# Varying a minibinder against the small subunit of nitrite reductase

The target was the small subunit of nitrite reductase [NAD(P)H] from Bacillota, or possibly one domain of it.

Target sequence: MLTKIQVARLDEIDRLGARTVTIGDREVAIFRLSDGTVRALENRCPHKAGRLSEGMVCGAAVHCPLHDWKIDLNSGQVREPDHGQVTVYETEIDEKDGAIYISL

Starting design, a 90-residue minibinder: SRAALRRARRAQFRIIREILREDQEEGIMTREQREEILAFLREEVGRYGDSPAVIARVLASIAGRYDPEVRRLLRRYARQLERLARLLAQ

Folding the sequences together gives this model.
Amino acid sequence: MLTKIQVARLDEIDRLGARTVTIGDREVAIFRLSDGTVRALENRCPHKAGRLSEGMVCGAAVHCPLHDWKIDLNSGQVREPDHGQVTVYETEIDEKDGAIYISL
Amino acid sequence: SRAALRRARRAQFRIIREILREDQEEGIMTREQREEILAFLREEVGRYGDSPAVIARVLASIAGRYDPEVRRLLRRYARQLERLARLLAQ
């Protein structure tokens, strides 16, 4: 059973930017893509725990700031030549007010 | 590893070039704007080295030349690179 939690609003996140939210012991990065859609991922690169929210968004991927691993924001998969996976959380946007919800 | 971190530091121009290419392909900036930004970056990187601090300084200094959307984006990149520069100095 998933719990839906409001974590931000669209107008709080610039396109190609990110915002963080802490839910319990989890830090979640919320990225906004150029088309206005959002992606929510665990805010921890699988290599050395770099904070992905501090990385630069490039298309639908983010460059981890520590070692430049590229993490696909749709799948959470680390792109070649590196390896690994980052948890992706499902998101919903309330069309009326831009509220962003994630499901845990 | 420290070796991978040093490699990332030396490759900052390549990284920003990749990012700007995607920005152009997504329509955020024109090809002409991207090429001009890269020219400013090449000049300063060639003179002062390929580091987050050098690239941040260039992007911040030229951001005012562009329309609000590109300006905001270049300033965001500069702030992100300034934070990376501080992290690497620790």

Every complex described here was modelled, and the binding outcomes drawn from those models are predictions, not measurements.

The starting design met the target mainly through helices 2 and 5. On helix 2, I15, E18 and I19 covered target M56, C58, H63 and D68, while binder R14 and E18 formed salt bridges with target D68 and K70. On helix 5, Y77, Q80 and L81 gathered around target M56, binder L73 lay against target L16, and binder R76 paired with target D14. Helix 1 touched target L66 and H67, and a binder loop carrying E26 and I28 reached target S34 and L16.

Each variant was made from the best design so far, called the template, and compared with it. All replacements were in the binder.

1. E18S, E26R and L87I together weakened the modelled interaction. In the template, E18 had paired with target K70, E26 had hydrogen-bonded to target S34, and L87 had grazed target L66. The variant could not be placed reliably, so its contacts were unknown, although losing two acidic side chains may have mattered. The starting design remained the template.

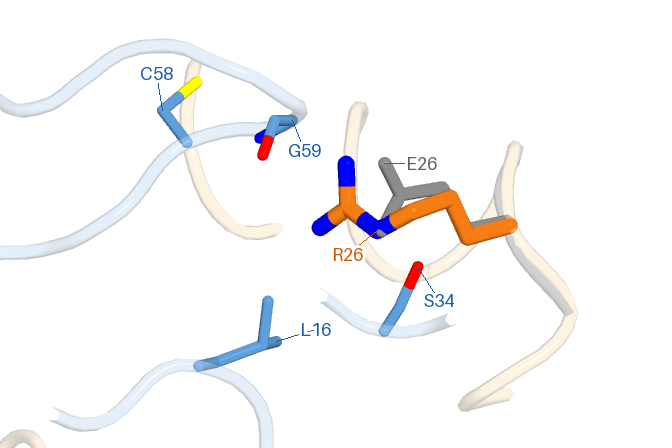
E26R overlaid on the earlier pose, with the old side chain gray, the new one orange, and target L16, S34, C58 and G59 blue. Dashes in these pictures mark polar contacts in a single prediction; the text goes by what most predictions agree on, which may be fewer bonds.

2. With L5T and E26D, the modelled interaction grew stronger, and this variant became the template. The shorter D26 kept both the hydrogen bond and the packing with target S34, whereas T5 gave up the leucine's contact with target L66. Aspartate may have held the same bond with less flexibility to lose, but the contacts did not clearly explain the gain.

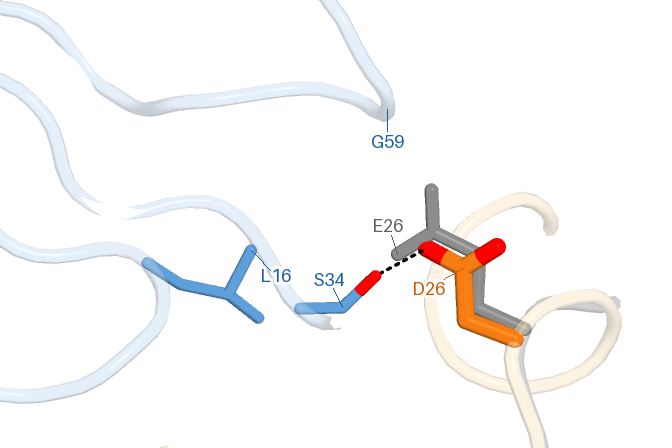
E26D beside target L16, S34 and G59.

3. R10Y and R76N left the modelled interaction about the same. The binder shifted, and Y10 hydrogen-bonded to target E54 and rested on P65 and L66, which the arginine had only brushed. N76 lay against target L16 but lacked the old salt bridge to target D14. Gains and losses may have cancelled, and neither replacement was kept.

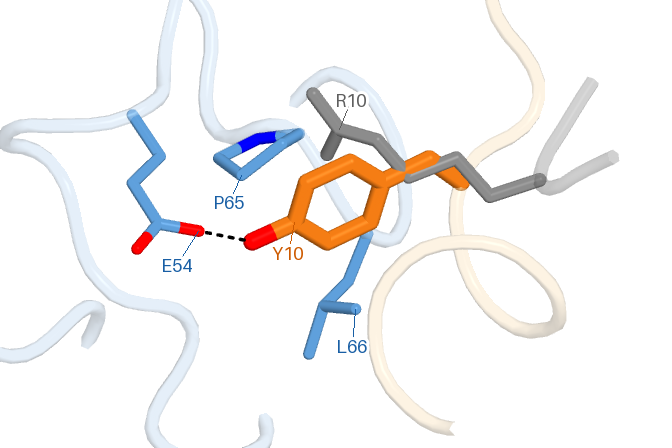
R10Y in the new pose, with target E54, P65 and L66.

4. Combining E18D, I28L and L87Y made the modelled interaction much weaker. E18 had bonded to target H63 and K70, I28 had touched target L16, and L87 had touched target L66. A shorter acid might have fallen short of its partners, but no dependable pose emerged to separate that effect from the other two.

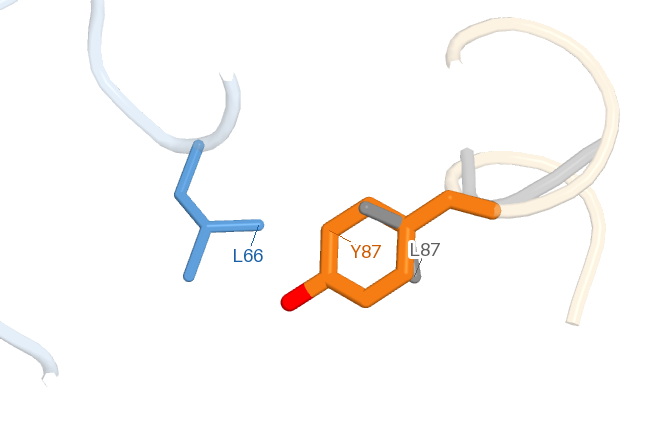
L87Y overlaid on the earlier pose, near target L66.

5. The variant carrying I19A, G27P and L84M had a stronger modelled interaction, and all three were carried forward. A19 retained only target M56 from the isoleucine's contacts with M56, C58 and H63. M84 settled against target P65, which leucine had hardly reached, and P27, like the glycine, made no lasting contact. The binder shifted, bringing its I16 to target M56 and its I28 and E69 to target R15, while its D26 left target S34. A smaller side chain and a stiffer loop may have allowed this reseating.

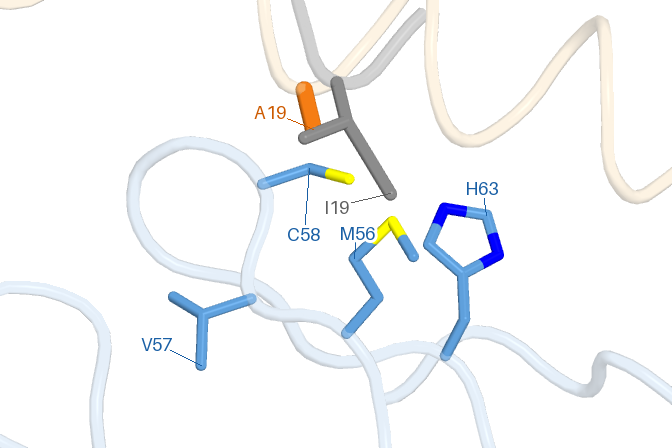
I19A among target M56, V57, C58 and H63.

6. After I28V, R76Y and Y77W, the modelled interaction was far weaker, with no trustworthy placement. I28 had rested on target R15 and L16, R76 had paired with target D14, and Y77 had covered target M56. Two neighbouring bulky rings may have fitted poorly, and valine offered the loop less surface for packing.

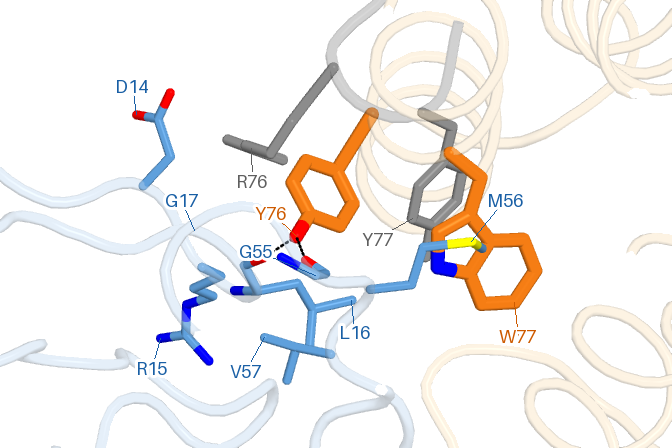
R76Y and Y77W with target D14, L16, G17 and M56.

7. I15Y, A19N and R72N greatly weakened the modelled interaction. Y15 hydrogen-bonded to target H63 and D68 but lost the isoleucine's contact with target M56. N19 added contact with target C58, and N72 exchanged a salt bridge to target D14 for a hydrogen bond. Binder E18 also lost its bridge to target K70. The new bonds apparently did not repay the disturbance along helix 2.

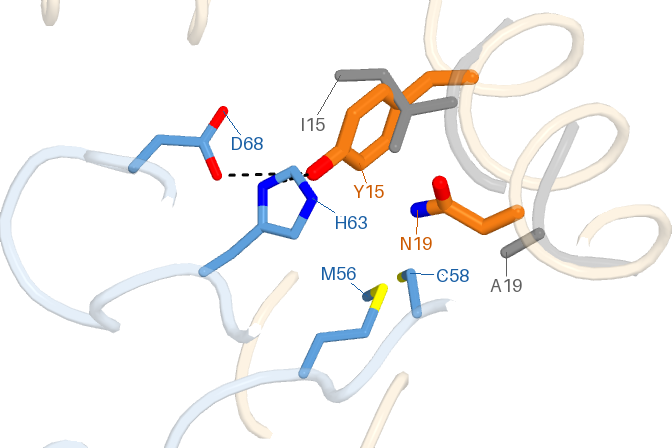
I15Y and A19N in the new pose, with target M56, C58, H63 and D68.

8. Pairing R72M with R83G gave a weaker modelled interaction. The arginines had formed salt bridges with target D14 and E54, respectively, and neither new residue held a steady contact. Giving up both without compensation was a plausible cost, and glycine may also have loosened helix 5.

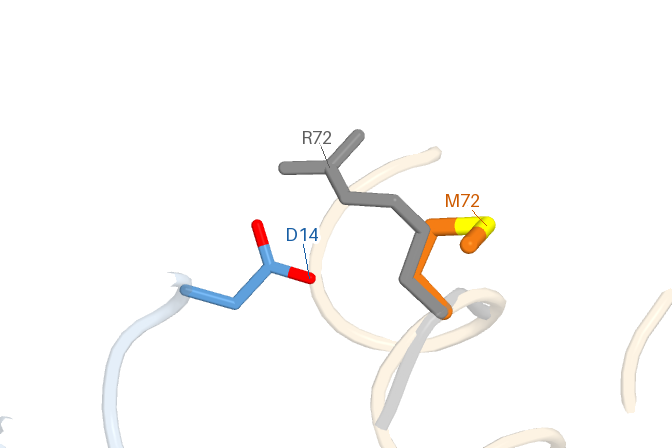
R72M near target D14.

9. When I15Y was combined with E18Q, the modelled interaction became much weaker. Y15 preserved the packing on target M56, H63 and D68 and added a hydrogen bond to D68. Neutral Q18, however, only skimmed target K70, and binder A19 left target M56. Both tyrosine variants had lost the K70 bridge, so that loss could not be separated from the ring's bulk.

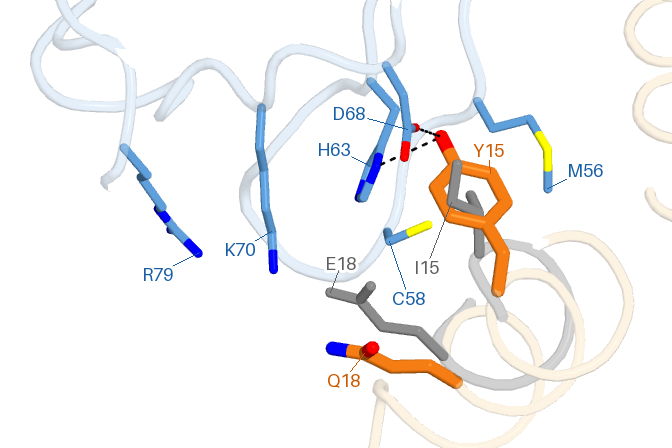
I15Y and E18Q with target M56, H63, D68 and K70.

10. L73E and Q80S sharply weakened the modelled interaction and left the pose uncertain. L73 had lain against target L16, and Q80 had hydrogen-bonded to the backbone of target G55. A charged glutamate was probably a poor partner for leucine, and serine may have been too short to reach that backbone.

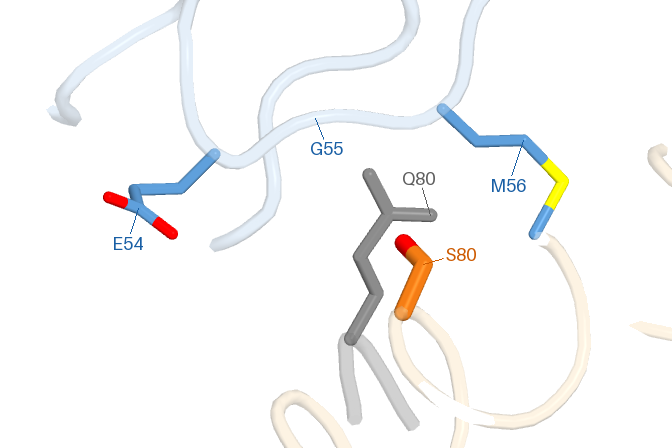
Q80S beside target E54, G55 and M56.

11. With D26E and R72E, the modelled interaction got weaker. E26 only brushed target D35, against which the aspartate had packed. E72 put a negative charge close to target D14, turning a salt bridge into a likely repulsion.

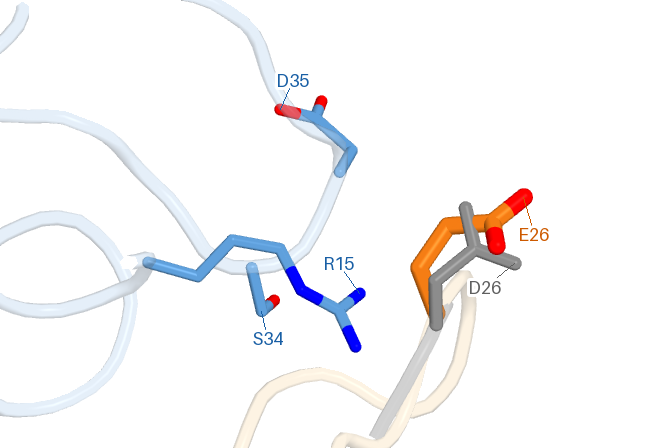
D26E near target R15, S34 and D35.

12. E18K, D26Q and R72H produced a far weaker modelled interaction, and the binder found no convincing position. The original residues had engaged target K70, D35 and D14, respectively. Lysine at position 18 would have faced another lysine in the old pose, making repulsion one possible cause.

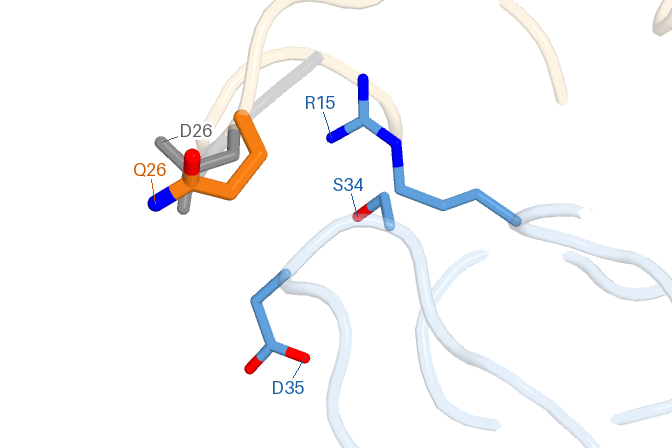
D26Q with target R15, S34 and D35.

13. I15L, E18D and Q24R made the modelled interaction weaker. L15 still touched target M56 and H63 but no longer D68. D18 lost the glutamate's contacts with target C58 and K70, suggesting that the charge needed enough reach to be useful. Position 24 had no stable contact before or after.

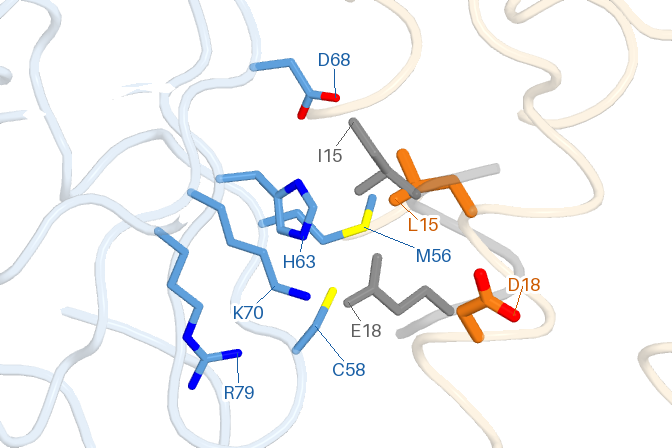
I15L and E18D among target M56, C58, H63, D68 and K70.

14. Under E22P, D26E and E69Q, the modelled interaction weakened greatly, and no reliable pose remained. E22 had grazed target C58 and G59, D26 had touched target D35, and E69 had paired with target R15. Glutamine removed the charge for that pairing, while proline may have bent the loop unfavourably.

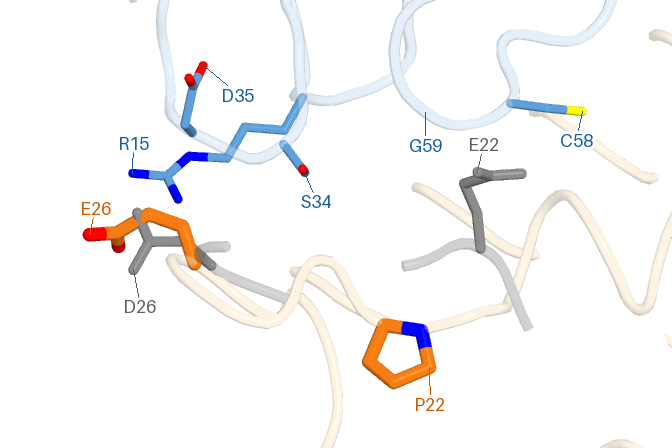
D26E and E22P with target R15, D35, C58 and G59.

15. R76H together with R83K left the modelled interaction much weaker and the placement unresolved. The arginines had bridged to target D14 and E54. Lysine preserved a positive charge, whereas histidine is shorter and mostly neutral, so R76H was the likelier cause, though it was not tested alone.

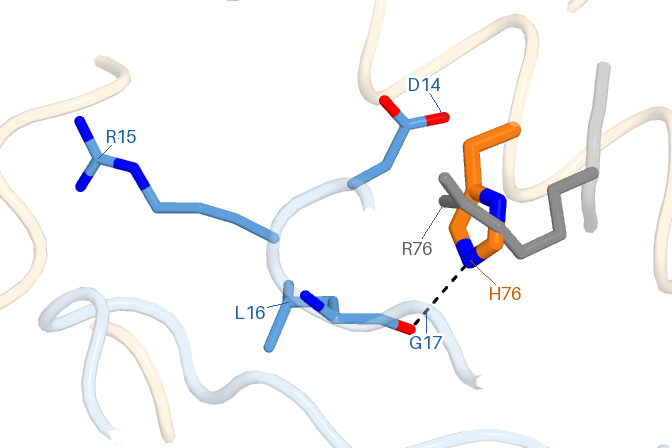
R76H beside target D14, R15, L16 and G17.

16. Y48N, Y77R and R83F strengthened the modelled interaction, giving a new template. R77 kept the tyrosine's packing on target M56 and added a hydrogen bond to the backbone of target V57, a combination suited to arginine's long stem and polar tip. F83 traded the bridge to target E54 for nonpolar contact with target P65 and L66. Position 48 made no steady contact in either form. Either helix 5 replacement, or both, could have supplied the gain.

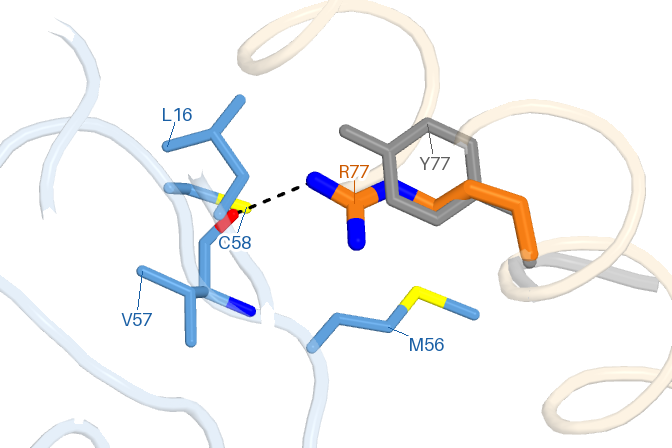
Y77R with target L16, M56, V57 and C58.

17. Introducing L73F and R76H made the modelled interaction far weaker, without a credible pose. L73 had packed against target L16, while R76 had paired with target D14 and hydrogen-bonded to the backbone of target R15 and L16. Histidine probably could not span that network, and phenylalanine may have crowded it.

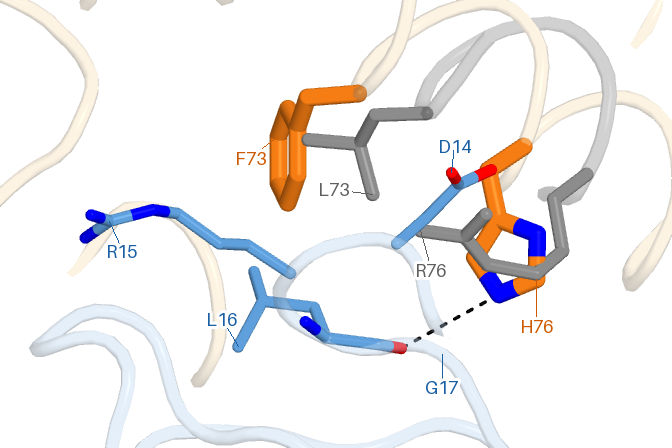
R76H and L73F near target D14, R15, L16 and G17.

18. I15K and R72N yielded a stronger modelled interaction, and both entered the template. K15 kept the packing on target M56 and H63, let go of C58, and formed a salt bridge with target D68. N72 scarcely touched target D14, the arginine's former partner. The new bridge plausibly outweighed the old one, with lysine providing both a nonpolar stem and a charge.

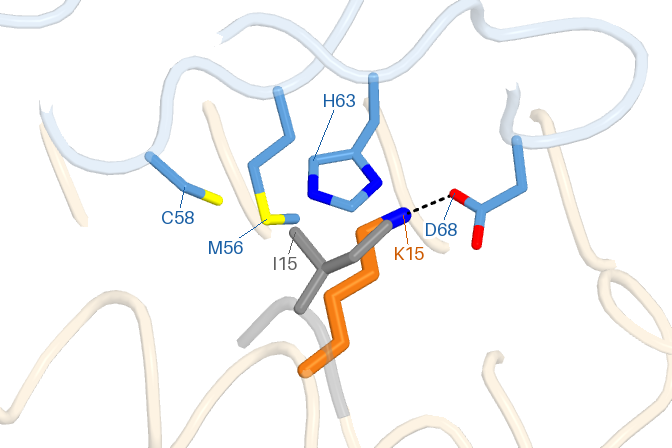
I15K among target M56, C58, H63 and D68.

19. With K15L, I28L and L87Y, the modelled interaction weakened, so the template stood. L15 stayed against target M56 and H63 but lost the bridge to D68. L28 kept the contacts with target R15 and L16, and Y87 reached target H67 as well as L66. The missing salt bridge was the most evident explanation.

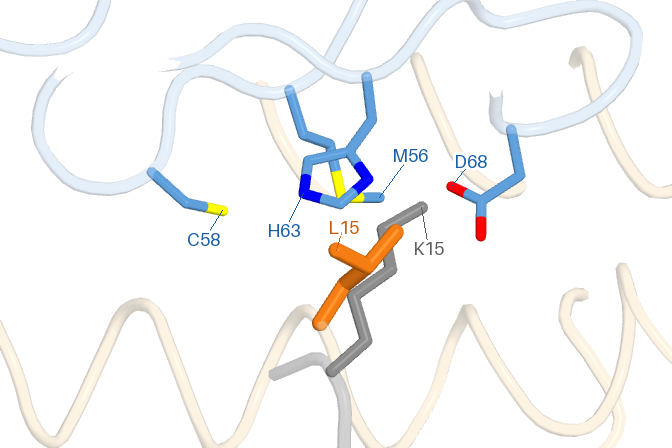
K15L with target M56, C58, H63 and D68.

The best design overall was variant 18: SRAATRRARRAQFRKIREALREDQEDPIMTREQREEILAFLREEVGRNGDSPAVIARVLASIAGRYDPEVRNLLRRRARQLEFMARLLAQ

It carried L5T, I15K, I19A, E26D, G27P, Y48N, R72N, Y77R, R83F and L84M. Its modelled interaction was far stronger than that of the starting design, and its interface was predicted with confidence.

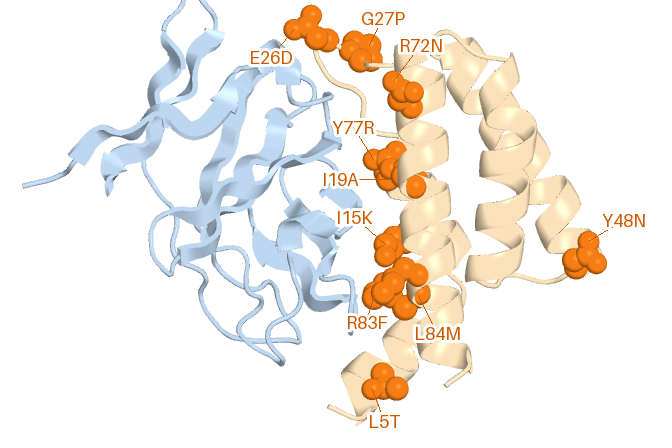
The whole final complex, with the target pale blue, the binder pale orange, and side chains that differ from the start as orange spheres.

The predictions favored a binder that covered the target's nonpolar patches and met the charges and backbone groups beside them. Target M56 was the centre, surrounded by binder K15, I16, R77, Q80 and L81. Long side chains with polar tips suited positions 15, 77 and 80, where they packed while reaching target D68, V57 and G55, respectively. On the flanks, the models favored nonpolar I28 and L73 against target L16, and F83 and L87 against target L66. Binder R76 and E69 supplied opposite charges for target D14 and R15, and a small residue at 19 and aspartate at 26 accompanied gains.

Because replacements always came in groups, the warnings about single positions are inferences. The predictions disfavored tyrosine or leucine at binder position 15, rings at 76, and acids at 72 or 73. Every variant that replaced binder E18 also fared worse, although it was not among the final design's main contacts. The salt bridges from binder positions 72 and 83 could be given up, but the variants that gained by doing so also made new contacts with the target.